Mutational review of a minibinder against a phage deaminase

The target was a CMP/dCMP-type deaminase domain-containing protein from unclassified Caudoviricetes, possibly one domain of it: MTPTQLCRYAATGSRDPSTKVGAVVTNADGLIVGGGFNDFPPGIPDHWWEDRELKYRGVVHAEANAILEAGRFHCLGGTIYVSAHPCRDCAKLIVASGLKKVVCPSGPWRDDPAIIATVNDAAELLQLCGIEMEEIGE

The starting binder was a 68-residue, two-helix design: QNEFLREERKALEEVLRFLLEFLEEVIENGTSNPEEFVHEYRFLMRIIDRVLERIERLEEELEEEEEQ

Folding the sequences together gives this model.
């Protein structure tokens, strides 16, 4: 199973009723060192999934969970694989983590001005900071 | 609605089957790099646990609707 396949299956672990995303981090040698899916951190009540405002307050993105699991040292020079295009905030984390490459589907995942904007911002930031982006087919 | 829930359960059961097949592969081949094996195994087990939780919740929802 490739890291791209694994991050797609990882998305099925998400409890988010609307959007399920998975991510996998490999280190500079190409070994899997972390993974995640969009999820609440411990302590947030399950009923928050049923309220859009509460969900957005509590949910941590798959990329962030994967980077946290891998840890900064393992991210240096590595790659992150995501089942969806990163948003602006996750692009910041990817840059800050020392990852050098992102592999994901082309964005946006929805024809929505806010999503288009955050996807464009993310791509611009990643390019500016020298992060390689490989867009894959679905 | 019940048909939607049953279709979602079937899709999750198929995902679970693929994950279990991959877990078997990881176990069979995992001794050559113990550190990568541990990371893959731990992450697979988290995904499997969450998929099982989702299946269980769908089964509870289906039972509740059938009792009405």
């Amino acid at each position: 199973m490739t890291p791209t396949q694994l991050c797609r299956y990882a998305a099925t672990g998400s409890r988010d009723p609307s959007t399920k995303v998975g991510a996998v981090v490999t280190n500079a040698d190409g070994l899997i060192v972390g993974g995640g899916f969009n999820d609440f951190p411990p302590g947030i009540p399950d009923h928050w999934w049923e309220d859009r405002e509460l969900k957005y307050r509590g949910v941590v993105h798959a990329e962030a969970n994967a980077i946290l699991e891998a840890g900064r040292f393992h991210c240096l020079g590595g790659t992150i694989y995501v089942s969806a295009h990163p948003c602006r905030d996750c692009a910041k984390l990817i840059v800050a983590s020392g990852l050098k490459k992102v592999v994901c589907p082309s964005g946006p995942w929805r024809d929505d001005p806010a999503i288009i904007a955050t996807v464009n911002d993310a791509a611009e930031l990643l390019q500016l900071c020298g992060i390689e982006m490989e867009e894959i087919g679905e | 609605q019940n048909e939607f829930l049953r279709e979602e359960r079937k899709a999750l059961e198929e995902v679970l089957r693929f994950l279990l097949e991959f877990l078997e592969e990881v176990i069979e081949n995992g001794t050559s790099n113990p550190e990568e094996f541990v990371h893959e195994y731990r992450f697979l087990m988290r995904i499997i646990d969450r998929v099982l939780e989702r299946i269980e919740r769908l089964e509870e929802e289906l039972e509740e609707e059938e009792e009405q």

The site on the target ran from Met1 and a helix bearing Leu6, Tyr9, Ala10, Thr12 and Gly13 across the stretch from Leu31 to Phe37, with Arg15, Asp39, Asp46, Glu69 and His74 around it. All structures and outcomes here were computed, with a model's assessment of the interface deciding each result in place of an experiment. Each round was compared with the baseline, the best design up to that point.

In round 1, E36D+E40K+F43A+R57K made the modelled interface deteriorate sharply, and the binder could not be placed reliably. Binder Phe43 had lain against target Leu6, Ala10, Val24, Gly35 and Gly36. Alanine would leave that space largely empty, a plausible cause, although the other mutations also altered contact residues.

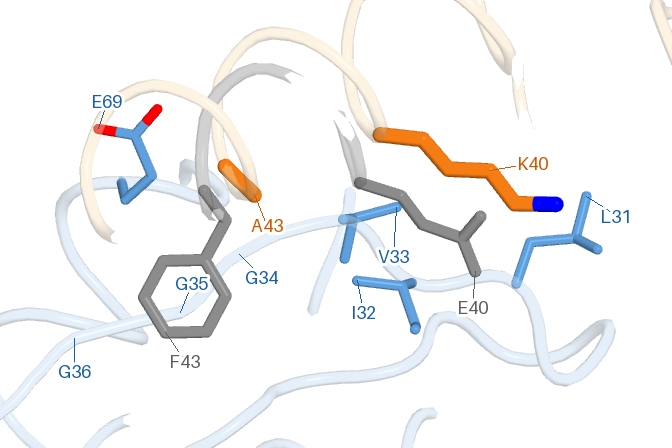
F43A and E40K are shown near target Leu31 to Gly36 and Glu69, with old side chains gray, new ones orange and target residues blue. Only one of the repeated predictions is pictured each time, with dashes for its possible hydrogen bonds; only those that persist from model to model count as bonds in the text.

Round 2 tried I47L, and predicted affinity rose. The binder's isoleucine had touched target Ala10; leucine kept that contact and reached target Phe37, while binder Arg50 eased away from target Arg15. Branching farther from the backbone probably suited this hydrophobic patch. The mutation entered the baseline.

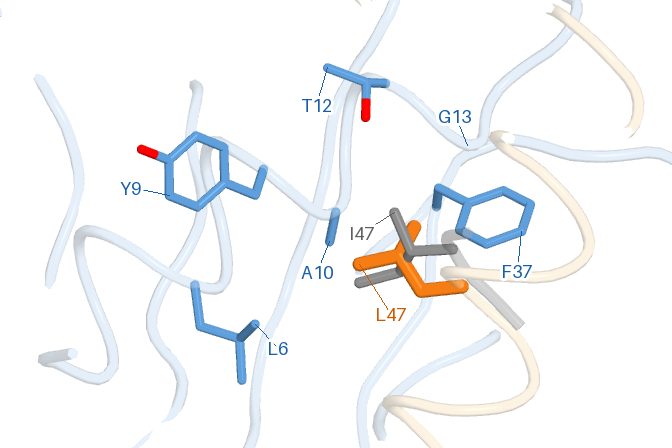
I47L is shown with target Leu6, Tyr9, Ala10, Thr12, Gly13 and Phe37.

With L12Y+F18Y+L19I+L44F in round 3, computed binding went down steeply, leaving no dependable pose. Binder Phe18 and Leu19 had rested on target Tyr9, while binder Leu12 and Leu44 grazed target Thr12 and Leu6, respectively. Added bulk may have crowded the interface or the binder's own helices.

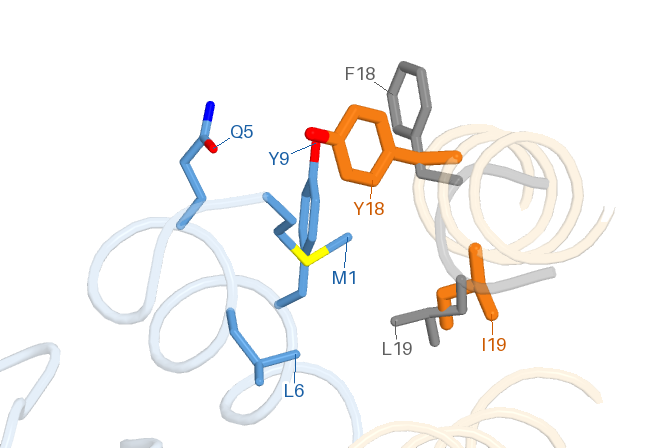
F18Y and L19I are shown with target Met1, Gln5, Leu6 and Tyr9.

Round 4, F4E+R17K+E36A+H39G, was inferior by the score. Binder positions 4 and 17 had no lasting target contact, and Ala36 still met target Leu31. Gly39 only brushed target Val33, where histidine had sat firmly. Elsewhere, binder Val15 and Arg54 lost contacts with target Thr12, though other contacts formed. No one mutation could be blamed.

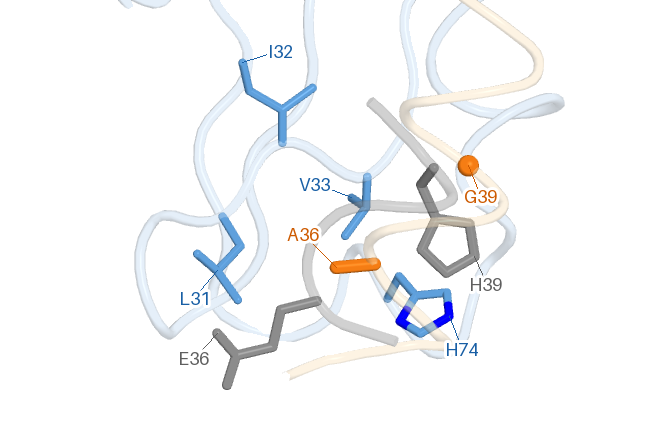
H39G and E36A are shown with target Leu31, Ile32, Val33 and His74.

The modelled interface improved with F18D+E36A in round 5. Binder Asp18 stayed against target Tyr9 and added a hydrogen bond to it, which phenylalanine's side chain could not make. Ala36 touched target Leu31 only lightly but removed a charge beside that nonpolar residue, and binder His39 gained a hydrogen bond to the backbone of target Val33. Either mutation could have helped, and both were carried forward.

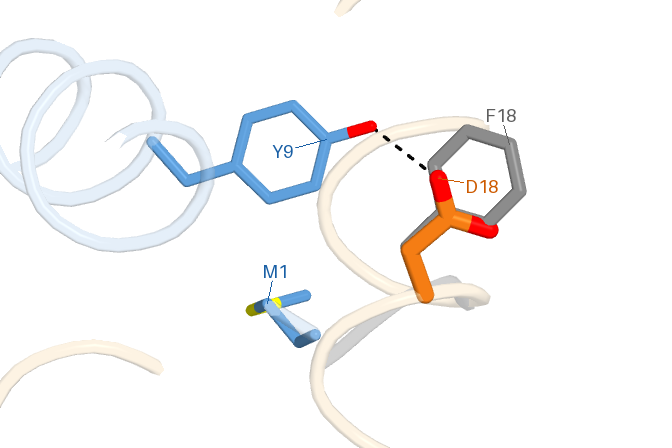
F18D is shown with target Met1 and Tyr9.

Round 6 brought L12H+F43Y+R46M+L47I, and the design was far less likely to bind, by the model, which found no trustworthy placement. The set undid round 2, made binder positions 12 and 43 more polar, and removed binder Arg46, which had formed a salt bridge with target Glu69 and a hydrogen bond to the backbone of target Gly35.

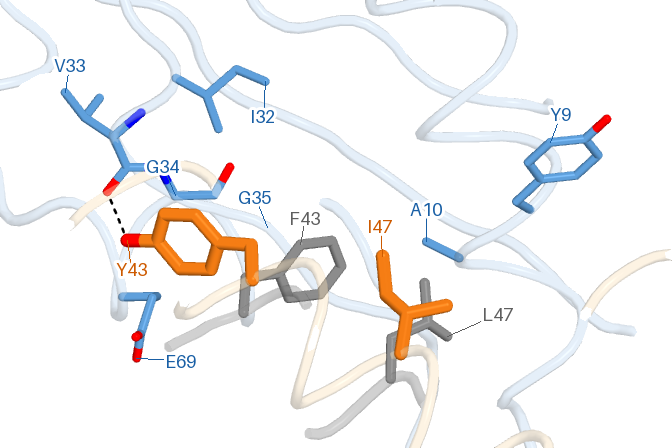
F43Y and L47I are shown with target Tyr9, Ala10, Ile32 to Gly35 and Glu69.

Predicted affinity fell heavily with L12N+H39L+R50D+E53D in round 7, and the pose became uncertain. Binder Arg50 had hydrogen-bonded to the backbone of target Gly13 and paired with target Asp39, which an aspartate would be expected to repel. Shortening binder Glu53 may also have cost its salt bridge to target Arg15, but the causes were not separated.

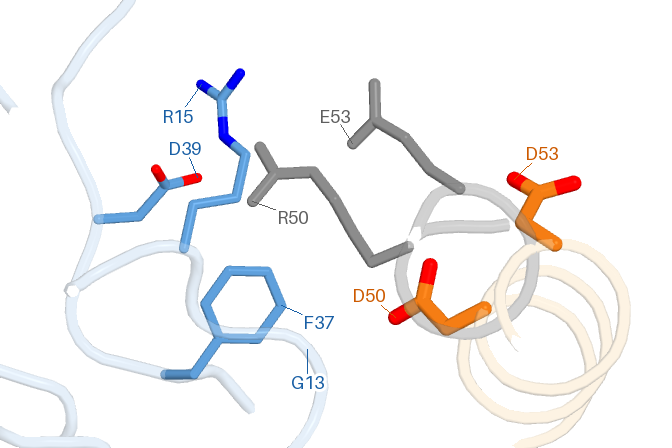
R50D and E53D are shown with target Gly13, Arg15, Phe37 and Asp39.

Round 8 tested F43Y alone, and it was far inferior by the score. Tyrosine kept the contacts with target Leu6 and Gly35 but lost those with Ala10 and Gly36. Binder His39 and Arg46 lost their hydrogen bonds to the target backbone, and binder Leu47 left target Phe37. The pocket was apparently too snug and nonpolar for a hydroxyl, and the disturbance spread along the helix.

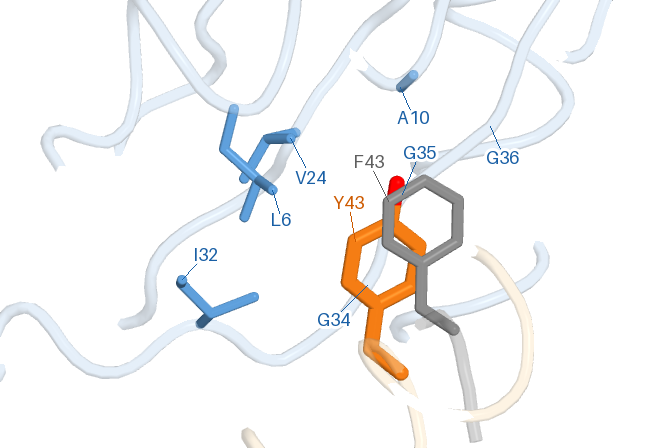
F43Y is shown with target Leu6, Ala10, Val24, Ile32 and Gly34 to Gly36.

In round 9, computed binding went up with V15I+E40A+R46Y+R54N. Binder Ile15 spanned target Tyr9 and Thr12, where valine had reached only Tyr9, and Ala40 met target Ile32 without glutamate's charge. Tyr46 gave up arginine's bonds to target Glu69 and Gly35 and lay against target Phe37. Binder Arg54 had hydrogen-bonded to the backbone of target Thr12 but sat near the like-charged target Lys20. Asn54 kept that bond, shed the charge, and added hydrogen bonds to target Arg15 and the Gly13 backbone. Binder His39 also gained one to target His74. The set became the baseline, with the credit undivided.

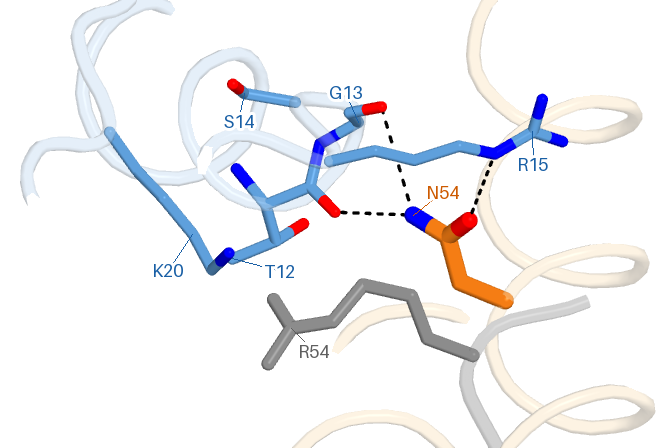
R54N is shown with target Thr12 to Arg15 and Lys20.

H39G in round 10 left predicted affinity about the same. Binder His39 had hydrogen-bonded to target Val33 and His74, whereas glycine merely skimmed Val33 and Gly34. Those bonds seemed dispensable here, which suggested that H39G alone might not explain round 4. The baseline kept histidine.

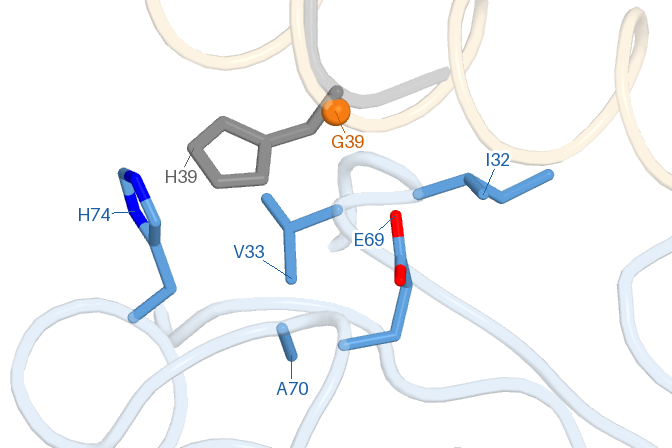
H39G is shown with target Ile32, Val33, Glu69, Ala70 and His74.

Round 11, L62I+E67R, was level by the score and was not kept. Both positions lay near the end of the binder's second helix, clear of the target before and after.

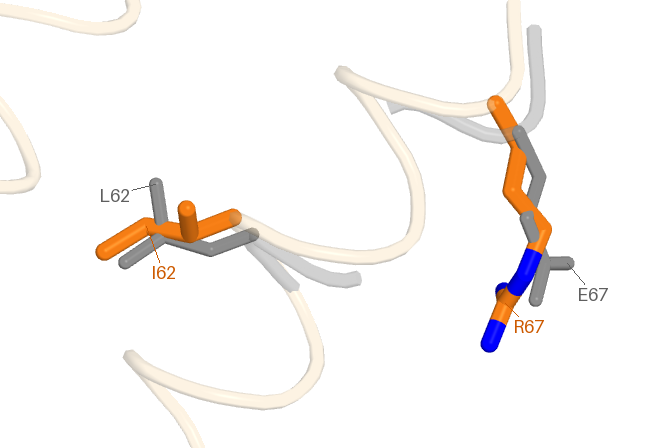
L62I and E67R are shown, with no target residue near enough to draw.

With S32T in round 12, computed binding held steady, and the baseline stood. Neither side chain, at the end of the binder's first helix, engaged the target consistently.

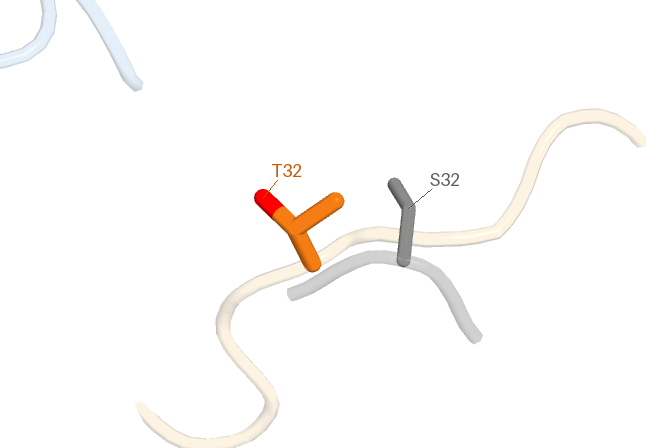
S32T is shown without target residues, none being close enough.

The modelled interface deteriorated with L44P in round 13. Binder Leu44 had only a light contact with target Leu6, and proline had none. Binder Asn33 and Ala40 also lost target Leu31 and Ile32, though binder Phe43 regained target Ala10 and Gly36. Proline cannot donate a backbone hydrogen bond and probably distorted the helix.

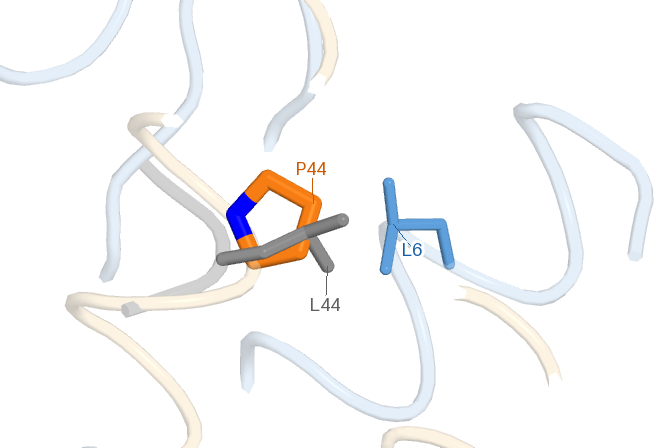
L44P is shown with target Leu6.

Round 14, L12M+D18E+F22S+E53D, sent predicted affinity far down, with no settled pose. Binder Phe22 had covered target Met1 and Ile32, which a small polar serine could hardly do. The changes in length at binder positions 18 and 53 may also have upset their bonds to target Tyr9 and Arg15.

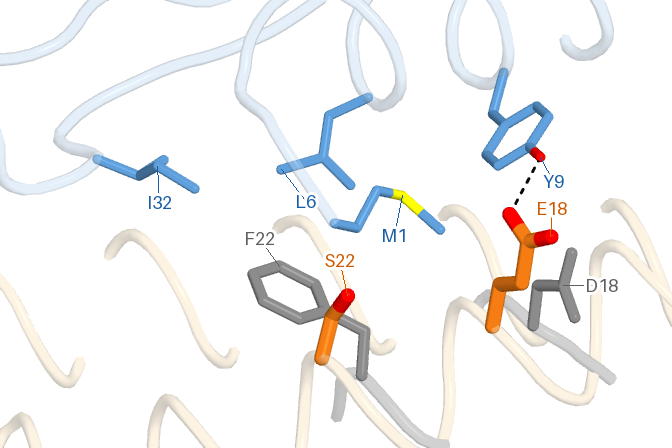
D18E and F22S are shown with target Met1, Leu6, Tyr9 and Ile32.

After Q1N in round 15, the design was about as likely to bind, by the model, and the mutation was dropped. The binder's first residue stayed off the target. Binder His39 lost its hydrogen bond to target His74, again at no evident cost.

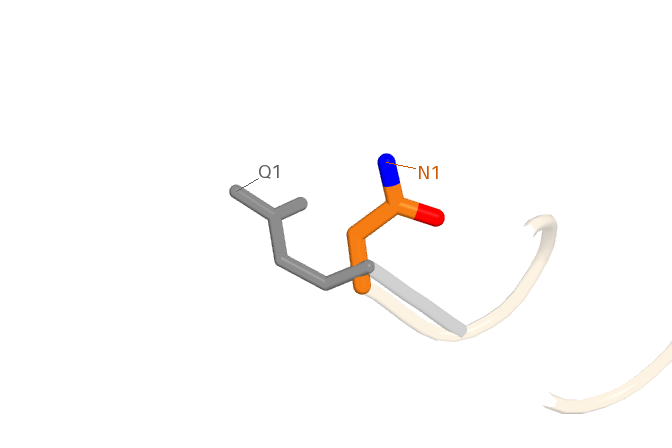
Q1N is shown, with no target residue within drawing range.

Round 16 made the mutation L19F, and computed binding went down drastically. Binder Leu19 had sat against target Tyr9, and with phenylalanine no reliable complex emerged. The rigid ring was probably too large for that space, although there were no new contacts to confirm it.

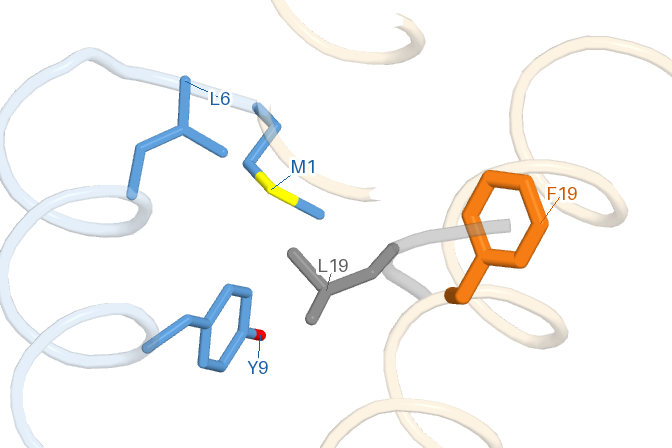
L19F is shown with target Met1, Leu6 and Tyr9.

D18I+F22I+F43Y+R57T in round 17 was far inferior by the score, with the binder's placement unresolved. F43Y had already been damaging alone. The set also removed the side chains behind binder Asp18's hydrogen bond to target Tyr9 and binder Arg57's salt bridge to target Asp46, and shrank binder position 22.

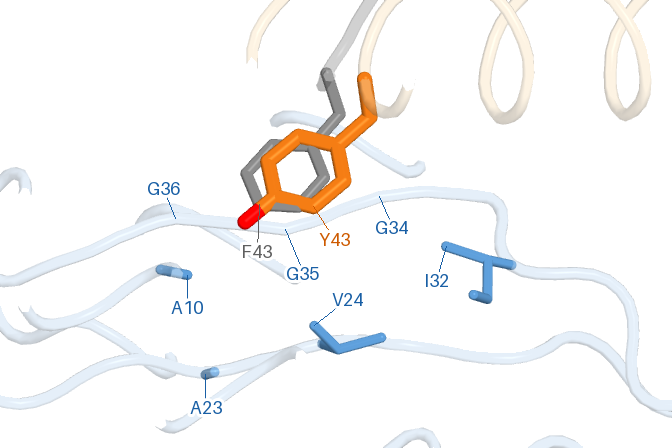
F43Y is shown with target Ala10, Ala23, Val24, Ile32 and Gly34 to Gly36.

The modelled interface was essentially unchanged by E24A+E66R in round 18, and the baseline remained. Neither binder position held a target contact, which probably explains why the charge changes mattered little.

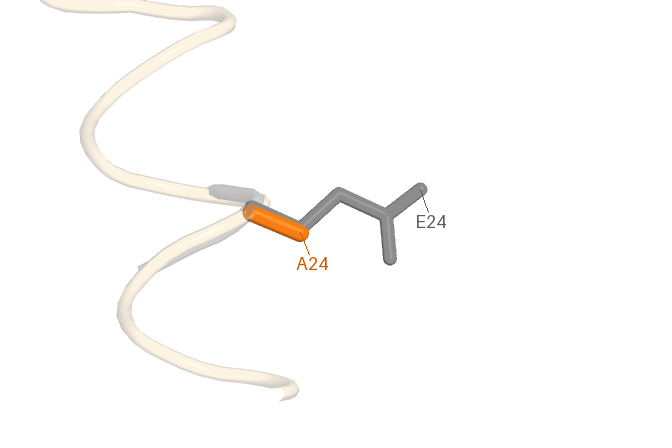
E24A and E66R are the mutations for this view of Ala24's position, where no target residue is close enough to draw.

In round 19, F37Y had no appreciable effect on predicted affinity and was not adopted. Binder position 37 stayed out of the interface, and binder Phe43 simply traded a contact with target Gly34 for one with Gly36.

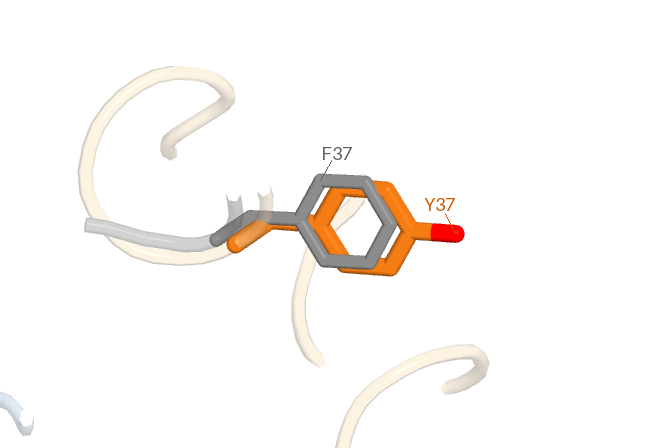
F37Y is shown with no target residue close enough to appear.

The best design was the baseline from round 9, carrying V15I+F18D+E36A+E40A+R46Y+I47L+R54N. Its interface was confidently modelled, and its predicted affinity was far above that of the start: QNEFLREERKALEEILRDLLEFLEEVIENGTSNPEAFVHAYRFLMYLIDRVLENIERLEEELEEEEEQ

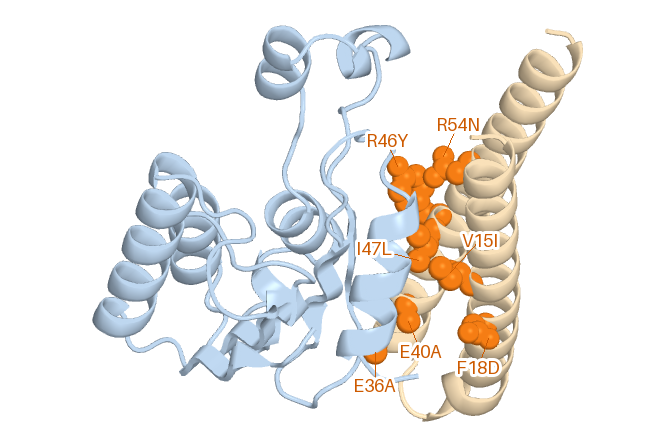
The whole final complex is shown with the target pale blue, the binder pale orange and side chains that differ from the start as orange spheres.

The predictions favored a closely fitted hydrophobic center: binder Phe43 over target Leu6, Gly34 and Gly35, Leu47 against target Ala10 and Phe37, and Leu19 against target Tyr9. These had the support of single mutations. Grouped mutations pointed, less certainly, to binder Ile15 and a hydrogen-bonding Asp18 at target Tyr9, small uncharged residues at binder 36 and 40 beside target Leu31 and Ile32, aromatic Tyr46 on target Phe37, and neutral, polar Asn54 at the backbone of target Thr12 and Gly13.

Binder Phe22 over target Met1 and Ile32 appeared worth keeping, as did the salt bridges from binder Arg50, Glu53 and Arg57 to target Asp39, Arg15 and Asp46, though none was tested alone. Binder His39 and the positions off the interface that were tested separately offered more freedom. The predictions argued most clearly against a hydroxyl on the ring at binder 43, phenylalanine at 19 and proline at 44.